The target was a DinB family protein from Peribacillus, possibly a single domain of it. The site combined aromatic and charged residues on its helices with the neighbouring loops, and the binder was a 65-residue minibinder.

Target sequence: MAELKEILLNELEVCQSKIEMFSGMNNSLKGLNAIQASWRDGGGENSIWDIVNHLIFWNERFLHQFMGLPVSKESFSNDSTFFKEKNPALLNEEQWEAAVARLNSVFNEWKEAIHECDEEMLLTPPSPERPWWKTVSSMNLHTAHHIGQIIFIRKRQGSWEPVKWD

Starting binder: SFDDLSADELLALAKESLEGGDEELFFAAFQYFDYHFRPNGKATDEQADEFLDLYNEAVEKRRKR

Backbone model:
Amino acid sequence: MAELKEILLNELEVCQSKIEMFSGMNNSLKGLNAIQASWRDGGGENSIWDIVNHLIFWNERFLHQFMGLPVSKESFSNDSTFFKEKNPALLNEEQWEAAVARLNSVFNEWKEAIHECDEEMLLTPPSPERPWWKTVSSMNLHTAHHIGQIIFIRKRQGSWEPVKWD
Amino acid sequence: SFDDLSADELLALAKESLEGGDEELFFAAFQYFDYHFRPNGKATDEQADEFLDLYNEAVEKRRKR
């Protein structure tokens, strides 16, 4: 029972800030400026910033459902969840720093929610096939998948700074 | 399994679940709709609005208890 929380909390930590087999989000975004974050390798590709928006959207939406809170009625498609900003004036350093801070806030809220929840909640469905621990773990794997994409984009644009093991 | 249901069928299941007091099934149906139907264009805006109204109302009712 206590081990399930520890597994999910460890996954969240690895995705956010740790270096365990791969660089977490904070290390993967380190040193990135707004120009690099908004860079797209072609018109149909996602930028790092687009991916960050996508992660905020899904992590926060699942968090609100986990906490029994309302969710936005705003219409969306999978593509719209990347919130590709078209106005260059909004792709500035202040807005980039705010996006990174918001992503970290959502990760911190998730860690708090898992830490505070009754262990039984993680075993309770929404359905027999989809207990909350499966959703949280899938969400963490989705984050790790996108970290890989972020690192790939940085390598393509020449901004990747290999992390040192501490 | 929800995989074989249309948006209308999933919404009908959710409504029946609420009427029958099966909140766990209702919330499961909503989560599946929100993640698997909505982003993939498998539901109209009208179906999504209705499901979201049911979800948000159910959440607010639970919070008031």

Every structure and outcome described here was computed, and none was measured in a laboratory.

In the starting model, the binder's second helix and the following loop lay against target Trp58, Arg61, Phe62, Gln65 and Phe76. Its third helix followed the target loop from Gly68 to Ser75. Each mutant was compared with the baseline, the best design up to that point. Swaps always refer to the binder.

## Mutant 1: A28I, Q31L, N56E, R63Y

Ala28 packed on target Pro126, and Asn56 hydrogen-bonded to the target's Val71 backbone. Gln31 and Arg63 only grazed the surface. Predicted binding after these swaps was about the same, and the baseline stayed. Ile28 reached target Pro125 and Arg130, Leu31 met Phe62, Trp132 and Thr135, and Tyr63 met Leu69. Glu56 traded the backbone bond for a salt bridge with target Lys73, so gains and losses may have cancelled.

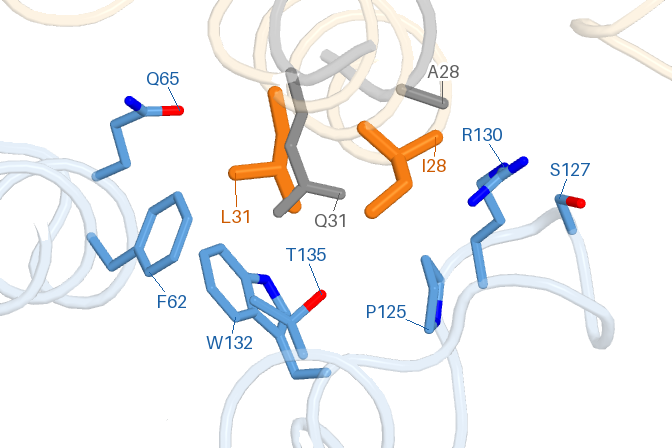
Q31L and A28I near target Phe62, Pro125, Arg130 and Trp132, with old side chains gray, new ones orange and target residues blue. The close-ups each come from a single predicted structure, whose polar contacts are dashed; only those that persist from model to model count as bonds in the text.

## Mutant 2: F37V

Phe37, in the second helix, had no lasting contact with the target. Modelled affinity after F37V stood above that of the baseline, and the swap was kept. Val37 made no steady contact either, so the contacts did not explain the gain.

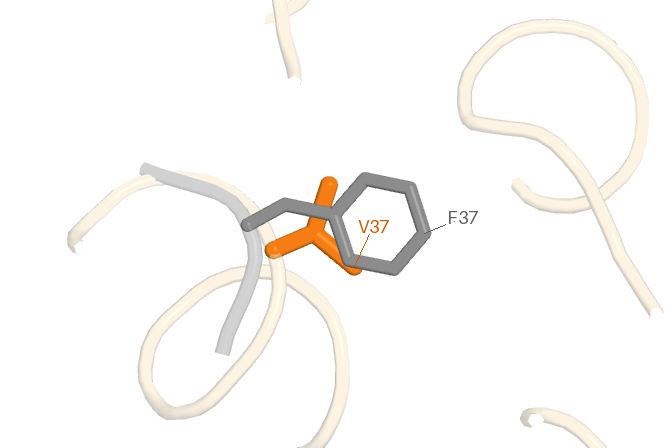
F37V, with no target residue close enough to draw.

## Mutant 3: E24L, P39K

Glu24 brushed target Pro126, while Pro39, in the binder's loop, rested on target Trp58 and Phe76. In this variant, the predicted interaction was weakened, and both swaps were dropped. Leu24 packed on target Pro125 and Pro126, and Lys39 contacted Trp58 and Asn78 but not Phe76. Losing proline's rigidity may have mattered, although the swaps were not separated.

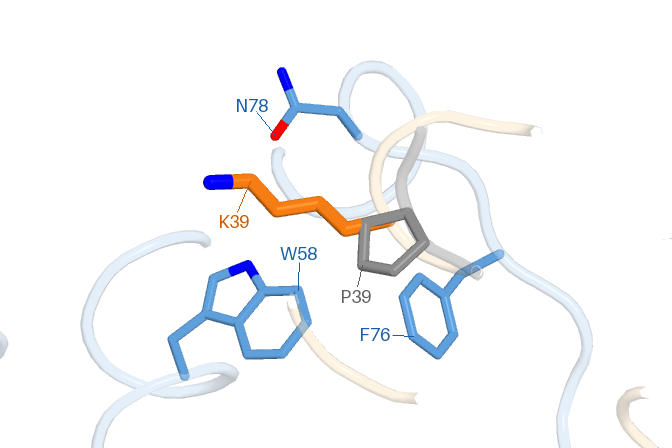
P39K beside target Trp58, Phe76 and Asn78.

## Mutant 4: D34F

Asp34, in the second helix, formed a salt bridge with target Arg61 and a hydrogen bond with Gln65. The predicted effect of D34F was that binding became much weaker, and it was rejected. The binder could no longer be placed reliably, plausibly because a bulky nonpolar ring can make neither bond.

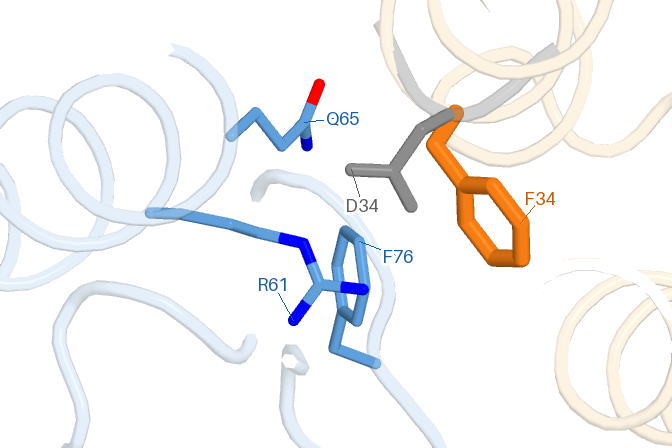
D34F laid onto the earlier pose, near target Arg61, Gln65 and Phe76.

## Mutant 5: P39M

Pro39 sat against target Trp58 and Phe76. Computed binding after P39M was weaker, so proline stayed. Met39 touched target Trp58 and Asn78 but not Phe76, and binder Val59 lost target Gly68. As with lysine, a flexible residue probably held the loop less well.

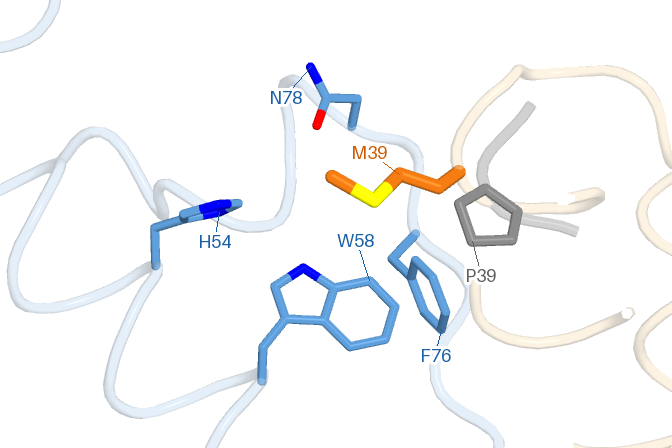
P39M among target His54, Trp58, Phe76 and Asn78.

## Mutant 6: R38F, A48S

Arg38, in the loop, contacted target Phe76 and the Glu74 backbone but lay near the like-charged Arg61. Ala48, in the third helix, had no regular partner. Predicted affinity after these swaps stood above that of the baseline, and both were adopted. Phe38 nestled among target Phe57, Trp58, Arg61, Phe76, Ser77 and Thr81, while Ser48 hydrogen-bonded to the target's Phe76 backbone. Relief of charge repulsion, aromatic packing and the new bond could each have contributed.

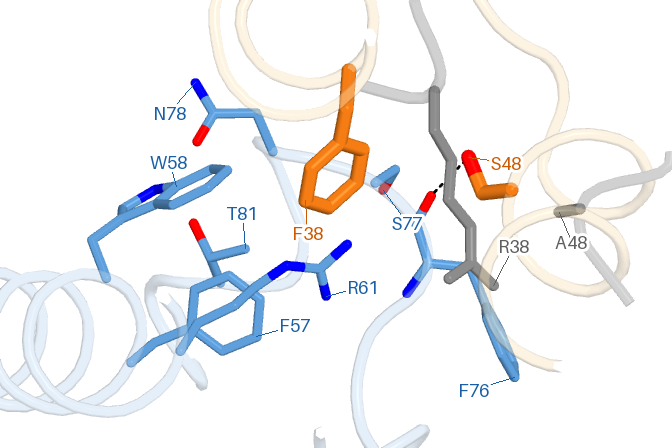
R38F and A48S with target Phe57, Trp58, Arg61 and Phe76.

## Mutant 7: F27M, A28I, D34N, R63E

Phe27, Ala28 and Arg63 lay at the fringe of the interface, whereas Asp34 bonded to target Arg61 and Gln65. In this variant, the modelled interaction was greatly weakened, and the set was discarded. The binder took a different pose, with Asn34 against target Ser38 and Arg40. Loss of the Asp34 charge was a plausible cause, though it was not isolated.

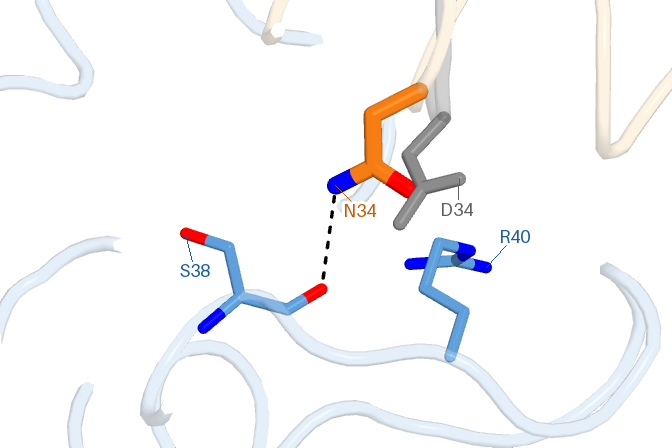
D34N near target Ser38 and Arg40, with the old binder laid onto the new pose.

## Mutant 8: D34S

This swap alone replaced the aspartate that paired with target Arg61 and Gln65. The expected effect of D34S was that binding became weaker, and Asp34 was retained. Ser34 merely packed on target Phe62. Since even a small polar residue fell short, the carboxylate itself appeared important.

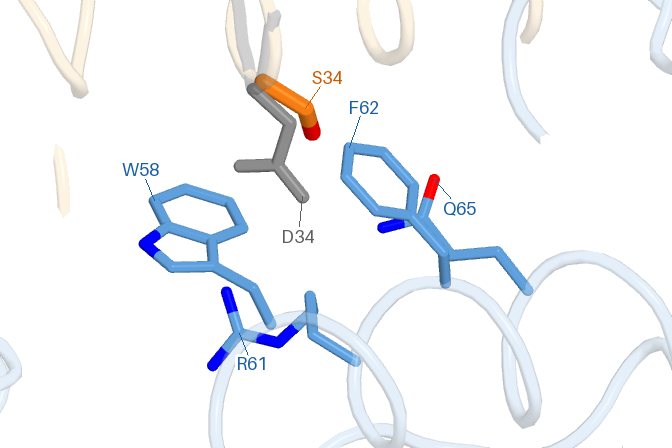
D34S near target Trp58, Arg61, Phe62 and Gln65.

## Mutant 9: L52A

Leu52, in the third helix, leaned on target Lys73 and Phe76. Predicted binding after L52A was about the same, leaving the baseline unchanged. Ala52 only skimmed the target loop, and binder Asp49 lost its salt bridge with target Lys73. These contacts apparently contributed little.

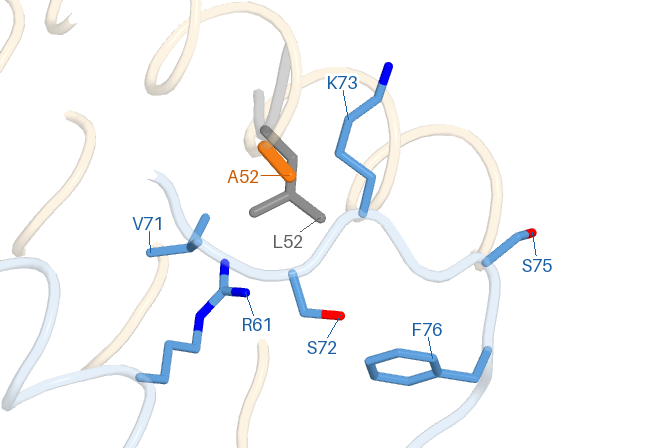
L52A beside target Val71, Lys73 and Phe76.

## Mutant 10: F38W, N56K

Phe38 occupied the pocket around target Trp58 and Phe76, and Asn56 contacted target Pro70 and the Val71 backbone. Computed affinity after these swaps stood far below that of the baseline, and neither was kept. No reliable binding arrangement emerged. Tryptophan may have been too large, or Lys56 may have been repelled by target Lys73.

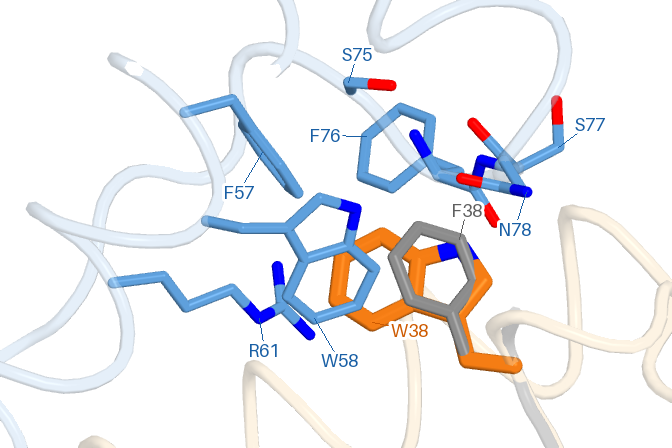
F38W laid onto the earlier pose, among target Phe57, Trp58, Arg61 and Phe76.

## Mutant 11: Y32M, F38M, P39A, R63A

Phe38 filled the aromatic pocket and Pro39 touched target Trp58, while Tyr32 and Arg63 made little or no contact. In this variant, the predicted interaction was sharply weakened, and the baseline stood. Met32 reached target Arg130 and Ala39 touched Trp58 and Phe76, but Met38 retained only Phe76. Poorer pocket filling and a looser loop were likely contributors.

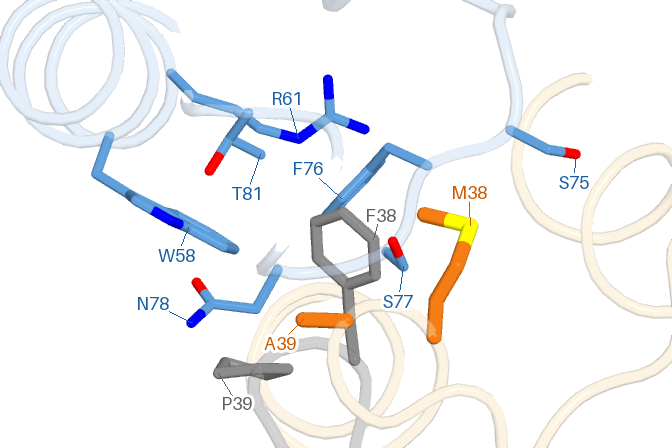
F38M and P39A near target Trp58, Arg61, Phe76 and Asn78.

## Mutant 12: Q31I

Gln31, in the second helix, packed on target Pro126 and Arg130 and hydrogen-bonded to Thr135. The modelled effect of Q31I was that binding became weaker, and it was set aside. Ile31 contacted target Phe62, Pro126, Trp132 and Thr135. With these binder neighbours, the added packing apparently did not repay the lost hydrogen bond.

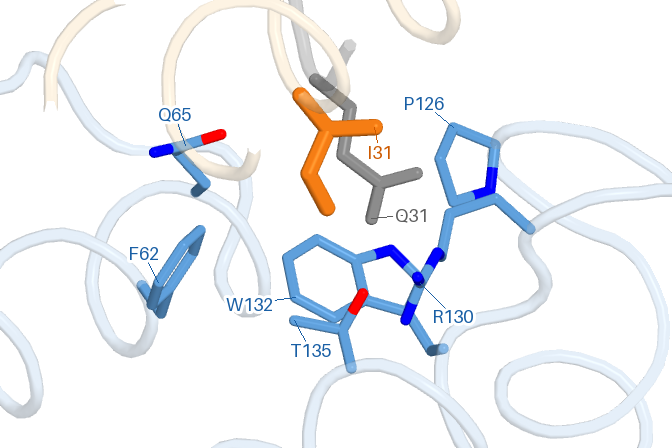
Q31I among target Phe62, Pro126, Arg130, Trp132 and Thr135.

## Mutant 13: A43P

Ala43, in the loop, made no persistent target contact. Predicted binding after A43P was weaker, so alanine stayed. Pro43 also remained clear of the target, but binder Tyr35 gained target Thr135 and binder Phe38 lost target Phe57. Proline here may have distorted the loop that positioned Phe38.

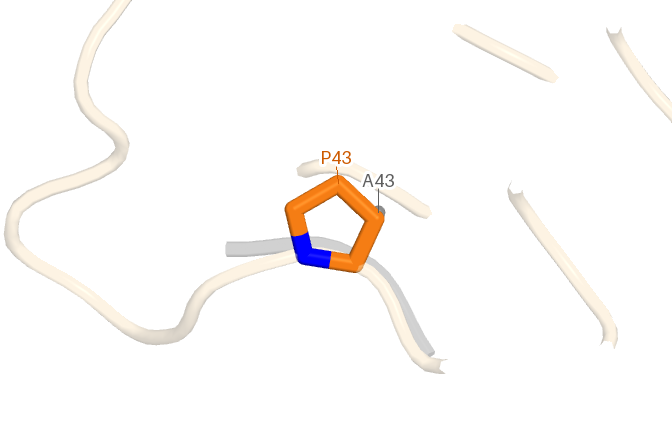
A43P, with no target residue near enough to show.

## Mutant 14: Y35I

Tyr35, in the second helix, lay against target Arg130 and hydrogen-bonded to Ser138. Computed affinity after Y35I stood above that of the baseline, and the swap was carried forward. Ile35 packed on target Phe62, Arg130 and Thr135. A compact hydrophobic side chain seemed to fit this patch well enough to outweigh the lost bond.

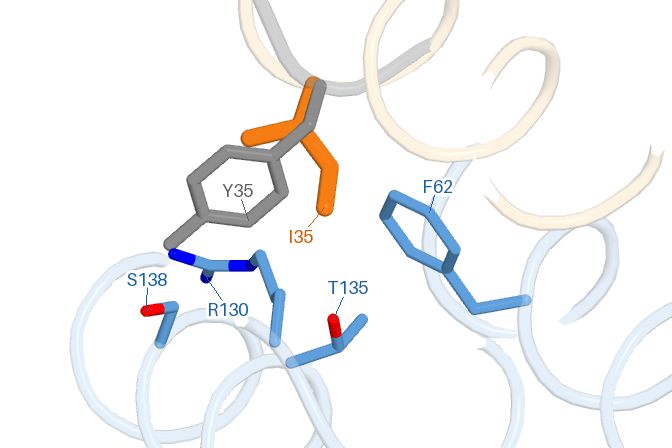
Y35I with target Phe62, Arg130, Thr135 and Ser138.

## Mutant 15: D3E, Q31I, D49E, L52A

Asp3 made no steady contact, and Gln31 hydrogen-bonded to target Thr135. Asp49 formed a salt bridge with target Lys73, on which Leu52 also packed. In this variant, the predicted interaction was strengthened, and all four swaps entered the baseline.

Ile31 contacted target Phe62, Pro126, Trp132 and Thr135, and binder Asp34 gained packing on target Arg61 and Phe62. Glu49 touched target Phe76 without the salt bridge, Ala52 made only glancing contact, and Glu3 stayed free. Q31I alone had lowered predicted binding beside Tyr35, so it may have fitted better beside Ile35, but no single swap could be credited.

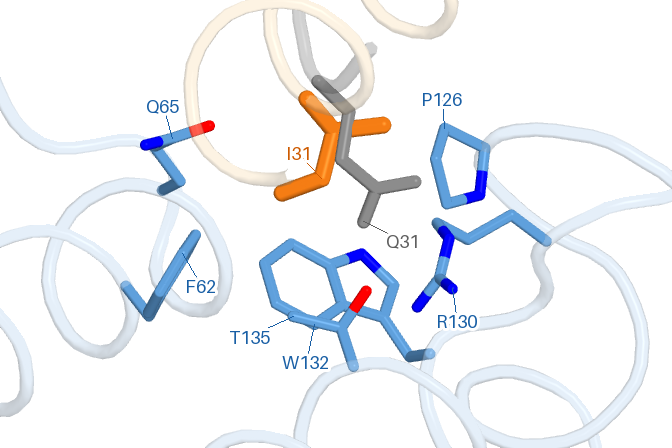
Q31I near target Phe62, Pro126, Trp132 and Thr135.

## Mutant 16: K61R

Binder Lys61, in the third helix, had no stable target partner. The expected effect of K61R was that binding became neither stronger nor weaker, and lysine remained. The arginine likewise made no steady contact, as might be expected of a conservative swap outside the interface.

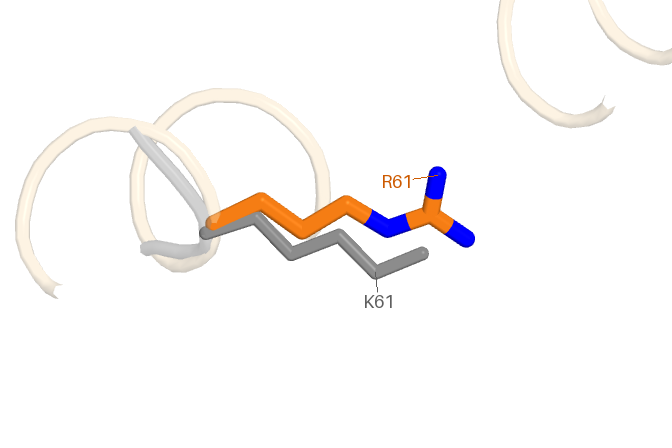
K61R, with no target residue within drawing range.

## Mutant 17: F27P, F30W, S48A, A52M

Phe30 packed on target Gln65 and Val71, and Ser48 bonded to the target's Phe76 backbone. Phe27 and Ala52 made only marginal contact. Predicted binding after these swaps was much weaker, and they were rejected.

Pro27 met target Pro126, Trp30 hydrogen-bonded to Gln65, and Met52 reached Val71 and Lys73. However, Ala48 lost the backbone bond, and binder Ile31 slipped off target Trp132 and Thr135. The missing hydroxyl, a helix disturbed by proline or the bulkier side chains could each have been responsible.

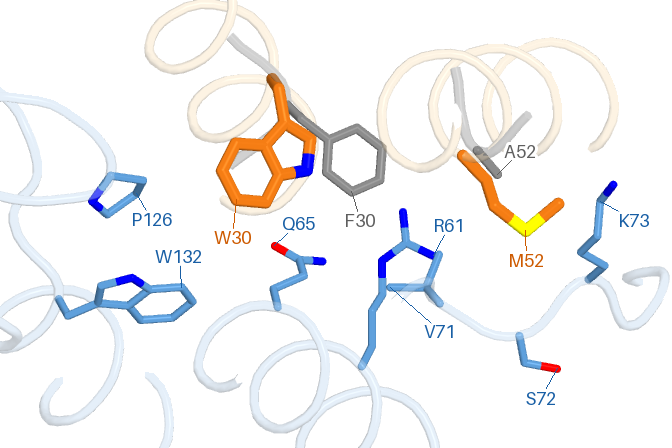
F30W and A52M near target Gln65, Val71 and Lys73.

## Final design

Mutant 15 was the best overall, carrying D3E, Q31I, Y35I, F37V, R38F, A48S, D49E and L52A. It was predicted to bind far better than the starting design, and its interface was modelled with confidence.

Final binder: SFEDLSADELLALAKESLEGGDEELFFAAFIYFDIHVFPNGKATDEQSEEFADLYNEAVEKRRKR

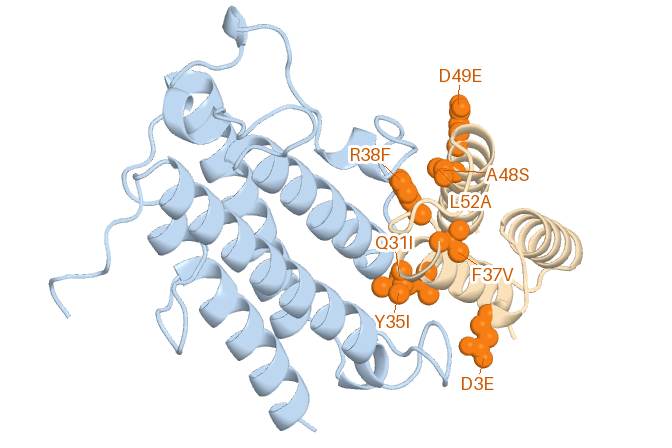
The final complex, with the target pale blue, the binder pale orange and side chains that differ from the start as orange spheres.

## What the predictions favored

The predictions favored aspartate at binder position 34, facing target Arg61 and Gln65, and phenylalanine at 38, in the pocket lined by target Phe57, Trp58 and Phe76. They also favored proline at 39 against target Trp58 and isoleucine at 35 against target Phe62. Isoleucine at 31 and serine at 48, which bonded to the target's Phe76 backbone, were supported only in combination with other swaps. Valine at 37 helped without any evident contact.

Binder Phe30, Tyr55, Asn56 and Val59 covered the target from Gln65 to Val71, and binder Asp53 paired with target Lys73, although none was tested alone. Binder positions 52 and 61 tolerated alanine and arginine, respectively.

The predictions argued against removing the charge at binder position 34, replacing Pro39 with a long flexible residue, or introducing proline at 43. Tryptophan and methionine at 38 also looked unpromising, though both were tested only alongside other swaps.